# Substitutions in a nanobody against thiosulfate sulfurtransferase PspE

Target, PspE from Eubacteriales (possibly a single domain): MNICMMKAKELDYYKNEKGGILIDLRGAGEYRKDHIPGAVNVPYDTLERFAAVSDKRQLYLLYCDRGIMSLKAARRLAREGYQICALAGGLKAYREWQIYAD

Starting nanobody: QVQLQESGGGLVQPGGSLRLSCAASGRISSDSASSWFRQAPGKEREFVATALWDDGETFYADSVQGRFTVSRDNAKNTVYLQMNSLKPEDTAVYYCAIMQLVNGGREARYWGQGTQVTVSS

Both chains are numbered sequentially, without an antibody numbering scheme. All complexes are computer models, and the binding outcomes drawn from them are predictions, not measurements.

The site centres on the target's C64–G67 loop and the following helix, which presents hydrophobic I68, M69 and L71 beside basic K72, R75 and R79. The nanobody's CDR3 meets the loop, CDR2 lies along the helix, and the framework reaches target M5, A88, W97 and Y100. Each step is compared with the working design, the best so far.

## Step 1: M99N

M99N, in CDR3, is predicted to impair binding. Methionine rests against target R66, whereas the asparagine variant cannot be placed reliably. The polar amide may be a poor replacement for that packing surface, and M99 stays.

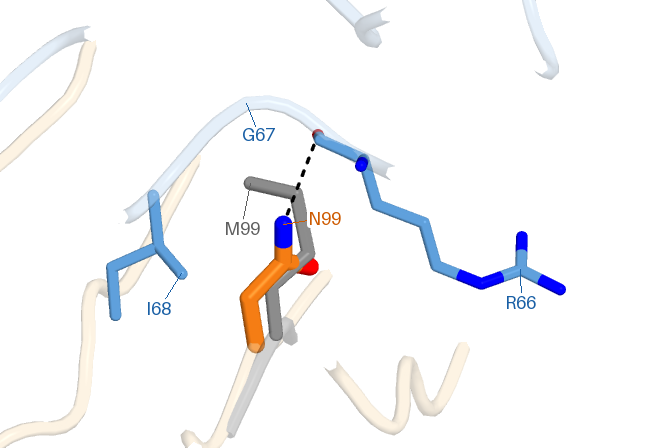
M99N, with the old side chain in gray, the new one in orange, and target R66, G67 and I68 in blue. The close-ups each come from a single predicted structure, whose polar contacts are dashed; only those that persist from model to model count as bonds in the text.

## Step 2: D31N

With D31N in CDR1, the modelled interaction gets much weaker. The aspartate only grazes target I68 and K72, and the variant has no dependable pose. Losing negative charge near a basic helix may matter, but such light contacts do not explain the effect. D31 is retained.

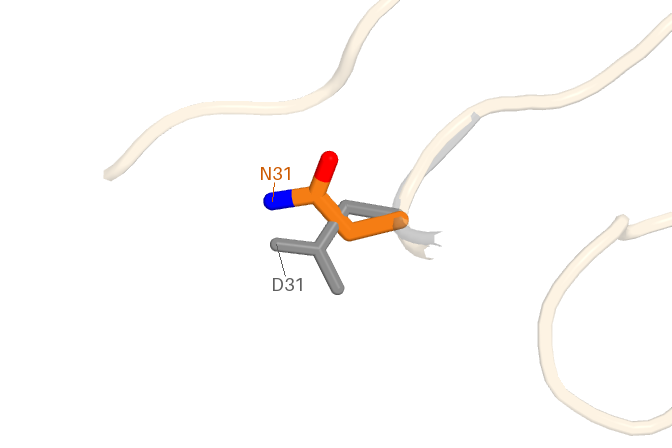
D31N laid onto the earlier design's pose, with no target residue near enough to draw.

## Step 3: A108K

A108K, in CDR3, is predicted to improve binding greatly and enters the working design. Alanine and lysine alike merely brush target R66, although binder L101 gains packing against target K72. The benefit may be indirect, since the lysine's own contacts do not account for it.

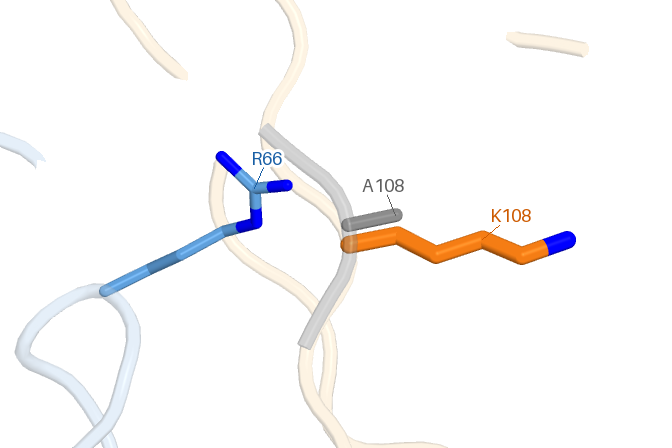
A108K beside target R66.

## Step 4: E107K

The CDR3 substitution E107K makes the modelled interaction much weaker. Glutamate hydrogen-bonds to the target backbone from D65 through M69, while lysine yields no reliable complex. A carboxylate can accept hydrogen bonds from backbone NH groups and lysine cannot, which probably explains the loss. E107 stays.

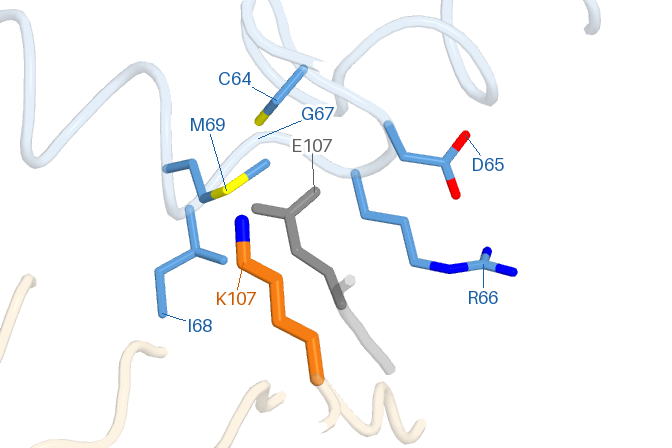
E107K laid onto the earlier design's pose, with target C64 through M69.

## Step 5: D55K and M99I

Together, D55K in CDR2 and M99I in CDR3 are predicted to impair binding severely. D55 forms salt bridges with target R75 and R79, whereas lysine puts a positive charge near R79. Binder residue 99 shifts its packing from target R66 to I68. Charge reversal is a plausible cause, but neither substitution is isolated, and both are discarded.

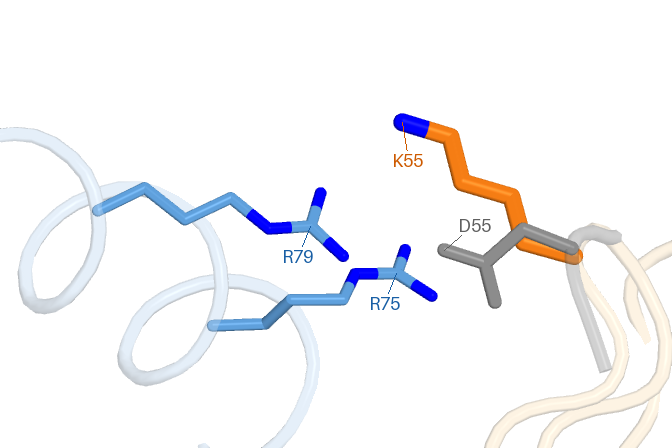
D55K with target R75 and R79.

## Step 6: M99T

With M99T the modelled interaction gets stronger, and the substitution is carried forward. Packing again moves from target R66 to I68. Elsewhere, binder Q39 replaces G42 in hydrogen bonding to target Y100, and binder E46 loses its salt bridge to target K7. Threonine is polar like asparagine, but its compact, branched shape and methyl group may suit I68 better.

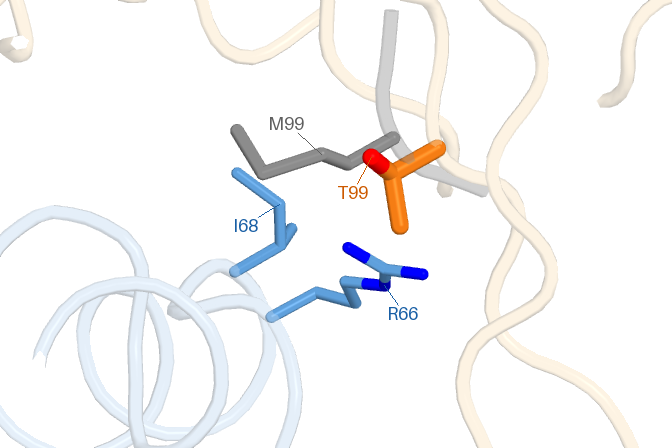
M99T with target R66 and I68.

## Step 7: F59L

F59L, in CDR2, is predicted to impair binding greatly. Phenylalanine spans target I3, M5 and L71, but leucine reaches only M5, and framework contacts with target G89, W97 and Y100 disappear. Leucine seems too small to cover this hydrophobic patch, and F59 remains.

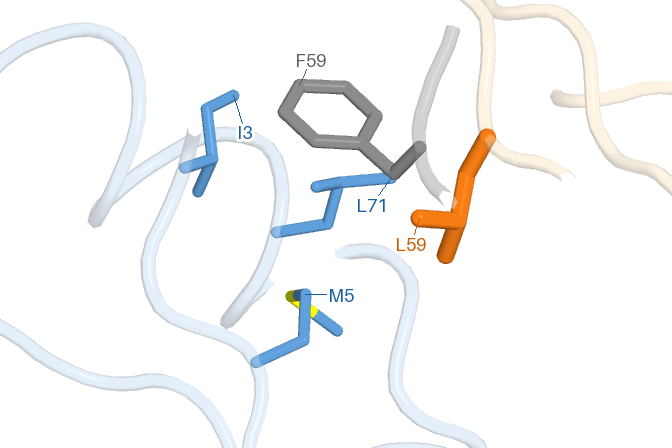
F59L with target I3, M5 and L71.

## Step 8: F59W

F59W leaves the modelled interaction much weaker and is set aside. Tryptophan keeps target L71 but loses I3 and M5. The nanobody shifts, giving up the same framework contacts as with leucine. The patch apparently selects for shape as well as hydrophobicity.

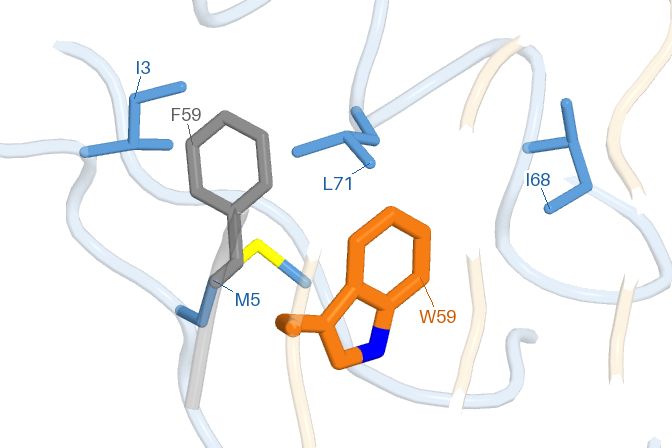
F59W with target I3, M5, I68 and L71.

## Step 9: D54W

For D54W in CDR2, the prediction is greatly impaired binding. Salt bridges to target K72 and R75 give way to packing on I68 and K72. Binder D31 and E57 form bridges to those basic residues, but framework contacts are lost. The added hydrophobic surface seems a poor trade for a well-placed charge, and D54 is kept.

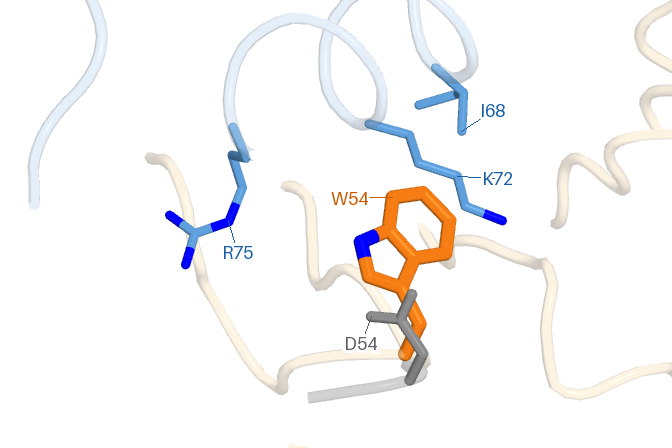
D54W with target I68, K72 and R75.

## Step 10: E107Q

The modelled interaction gets much weaker with E107Q. Glutamate holds the backbone of target D65, R66, I68 and M69, while the similarly sized glutamine gives no trustworthy pose. Taken with E107K, this suggests that the loop needs the charged carboxylate itself. The working design is unchanged.

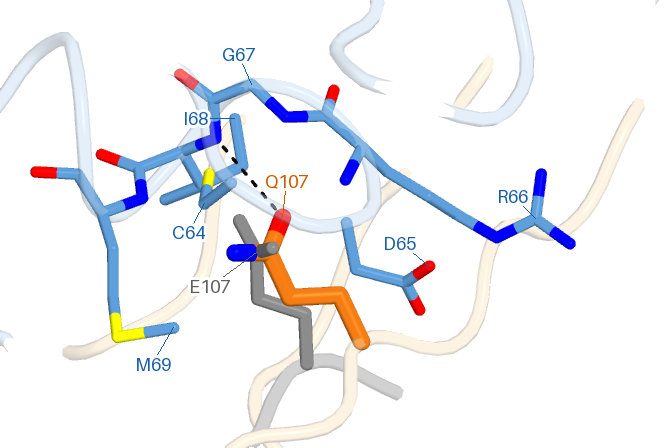
E107Q with target C64 through M69.

## Step 11: F59D

F59D is predicted to impair binding severely and is dropped. Without the ring against target I3, M5 and L71, the nanobody's placement becomes uncertain. Aspartate is short and costly to remove from water, so it probably suits this nonpolar patch poorly.

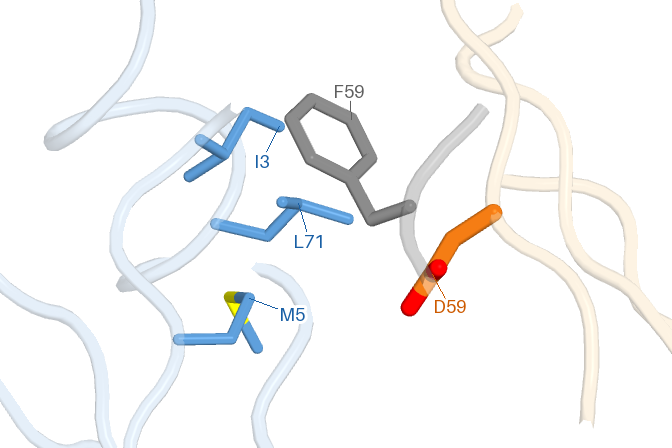
F59D with target I3, M5 and L71.

## Step 12: A33W

In CDR1, A33W makes the modelled interaction much weaker. Alanine's methyl group sits against target I68, and no convincing complex emerges with tryptophan. There is probably too little room for an indole ring, which is not adopted.

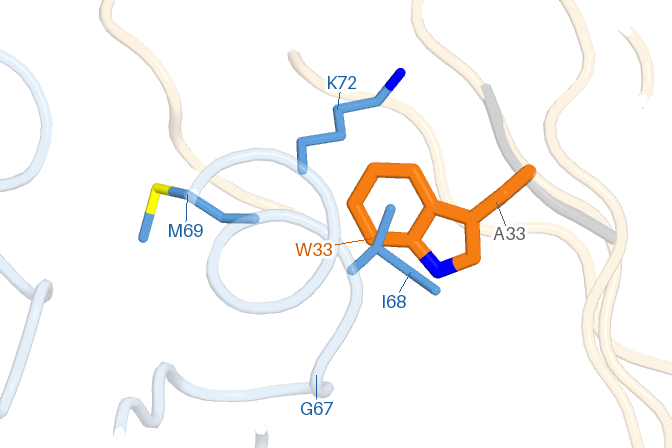
A33W laid onto the earlier design's pose, with target G67, I68, M69 and K72.

## Step 13: A33G

A33G is predicted to improve binding and joins the working design. Glycine scarcely reaches target I68, but binder L52 now packs there, and binder T99 adds contact with target R66. Removing the methyl group may let neighbours settle closer, consistent with the crowding inferred for tryptophan.

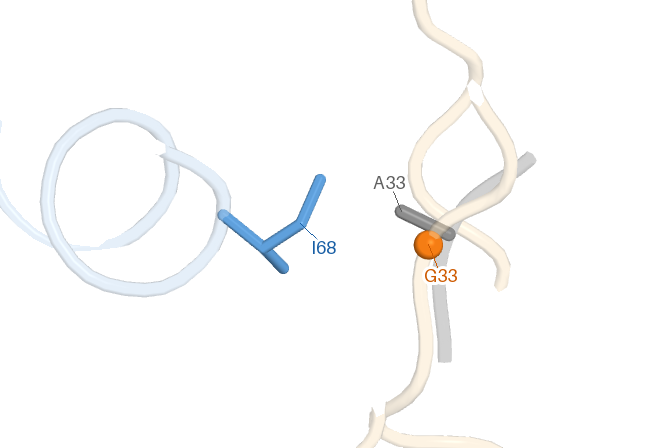
A33G beside target I68.

## Step 14: D54Y

With D54Y, the modelled interaction gets much weaker. Tyrosine lies against target K72 without aspartate's salt bridges to K72 and R75, and binder D55 loses its bridge to target R79. Both aromatic replacements thus point to a preference for a small acid, and D54 stays.

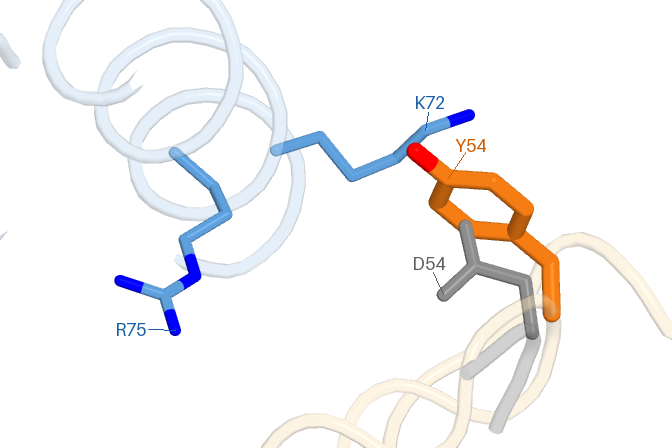
D54Y with target K72 and R75.

## Step 15: W53L and R109D

W53L in CDR2 and R109D in CDR3 are jointly predicted to improve binding, and both are carried forward. Neither side chain at position 53 touches the target consistently. R109 packs against target R66 and hydrogen-bonds to its backbone, whereas D109 forms salt bridges with R66 and K92. Binder F37 also gains contact with R66. Complementary charge is the likelier explanation, though a contribution from W53L cannot be excluded.

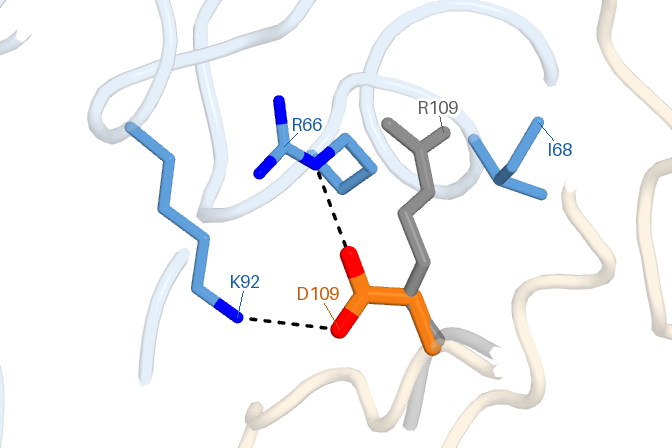
R109D with target R66, I68 and K92.

## Step 16: L52W and G104L

Combining L52W in CDR2 with G104L in CDR3 makes the modelled interaction much weaker. Like the leucine it replaces, W52 contacts target I68, L71, K72 and R75. Binder residue 104 loses its backbone hydrogen bond to target G27, and framework F37 and Q39 lose contacts too. Bulk at either position could be responsible, and neither substitution is kept.

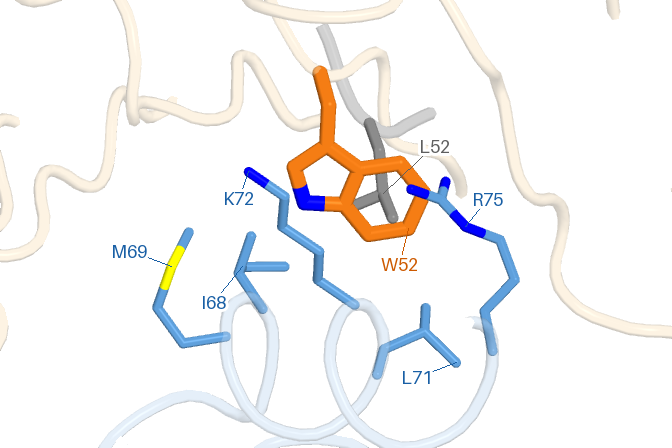
L52W with target I68, M69, L71, K72 and R75.

## Step 17: L52Y

L52Y is predicted to impair binding greatly. Tyrosine adds hydrogen bonds to the backbone of target I68 and K72 but gives up leucine's packing on L71. Framework contacts with target G89, W97 and Y100 are also lost, suggesting that the larger ring disturbs the wider fit. L52 remains.

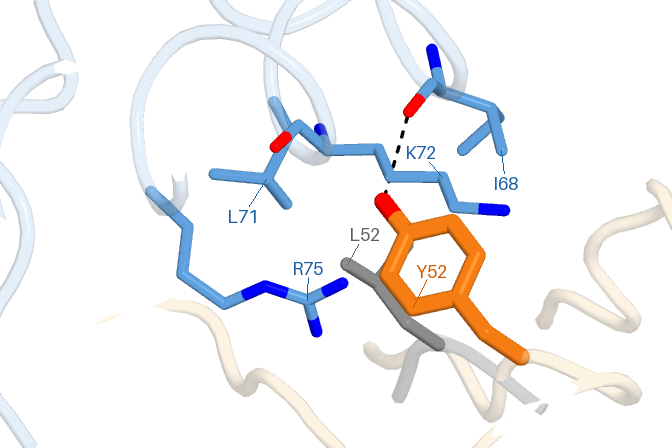
L52Y with target I68, L71, K72 and R75.

## Step 18: G104R and D109L

With G104R and D109L, the modelled interaction gets weaker. Binder residue 104 loses its backbone bond to target G27 and finds no lasting partner. L109 packs against target R66 but cannot replace the salt bridges to R66 and K92. Either loss may contribute, and the pair is discarded.

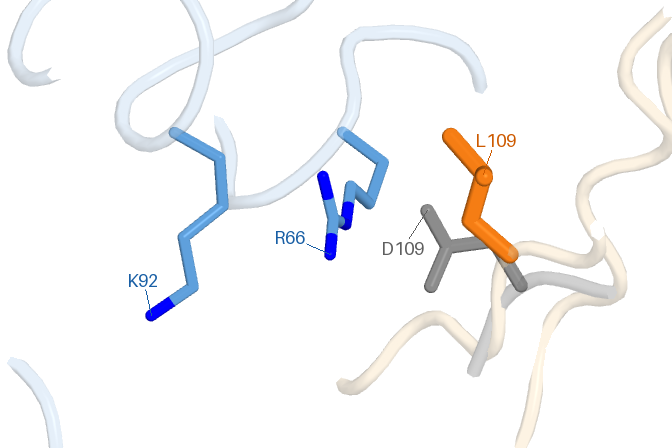
D109L with target R66 and K92.

## The design with A33G, W53L, M99T, A108K and R109D

The best design overall emerges from step 15. Its interface is modelled with confidence, and it is predicted to bind much more strongly than the starting nanobody.

Final sequence: QVQLQESGGGLVQPGGSLRLSCAASGRISSDSGSSWFRQAPGKEREFVATALLDDGETFYADSVQGRFTVSRDNAKNTVYLQMNSLKPEDTAVYYCAITQLVNGGREKDYWGQGTQVTVSS

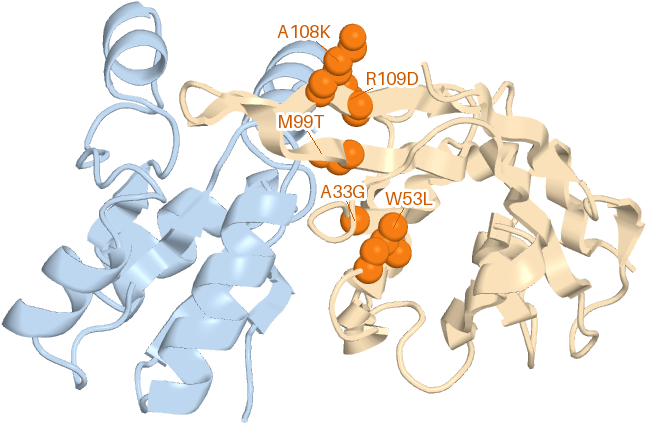
The final complex, with the target pale blue, the binder pale orange, and side chains that differ from the start as orange spheres.

The predictions favor a binder anchored by a carboxylate at position 107, against the backbone of target D65–M69, and by phenylalanine at 59, across target I3, M5 and L71. Along the basic helix they favor leucine at 52 and aspartate at 54. Acids at 55 and 109, facing target R75/R79 and R66/K92 respectively, and glycine at 104 also appear useful, although that evidence comes from paired substitutions.

Near target I68, the models prefer compact binder residues, glycine at 33 and threonine at 99. They also favor lysine at 108, for reasons the contacts leave unclear. The changes to avoid are neutralizing or reversing the interface acids, including peripheral D31, altering the ring at 59, and placing large aromatics at 33, 52 or 54, even where these offer new local contacts.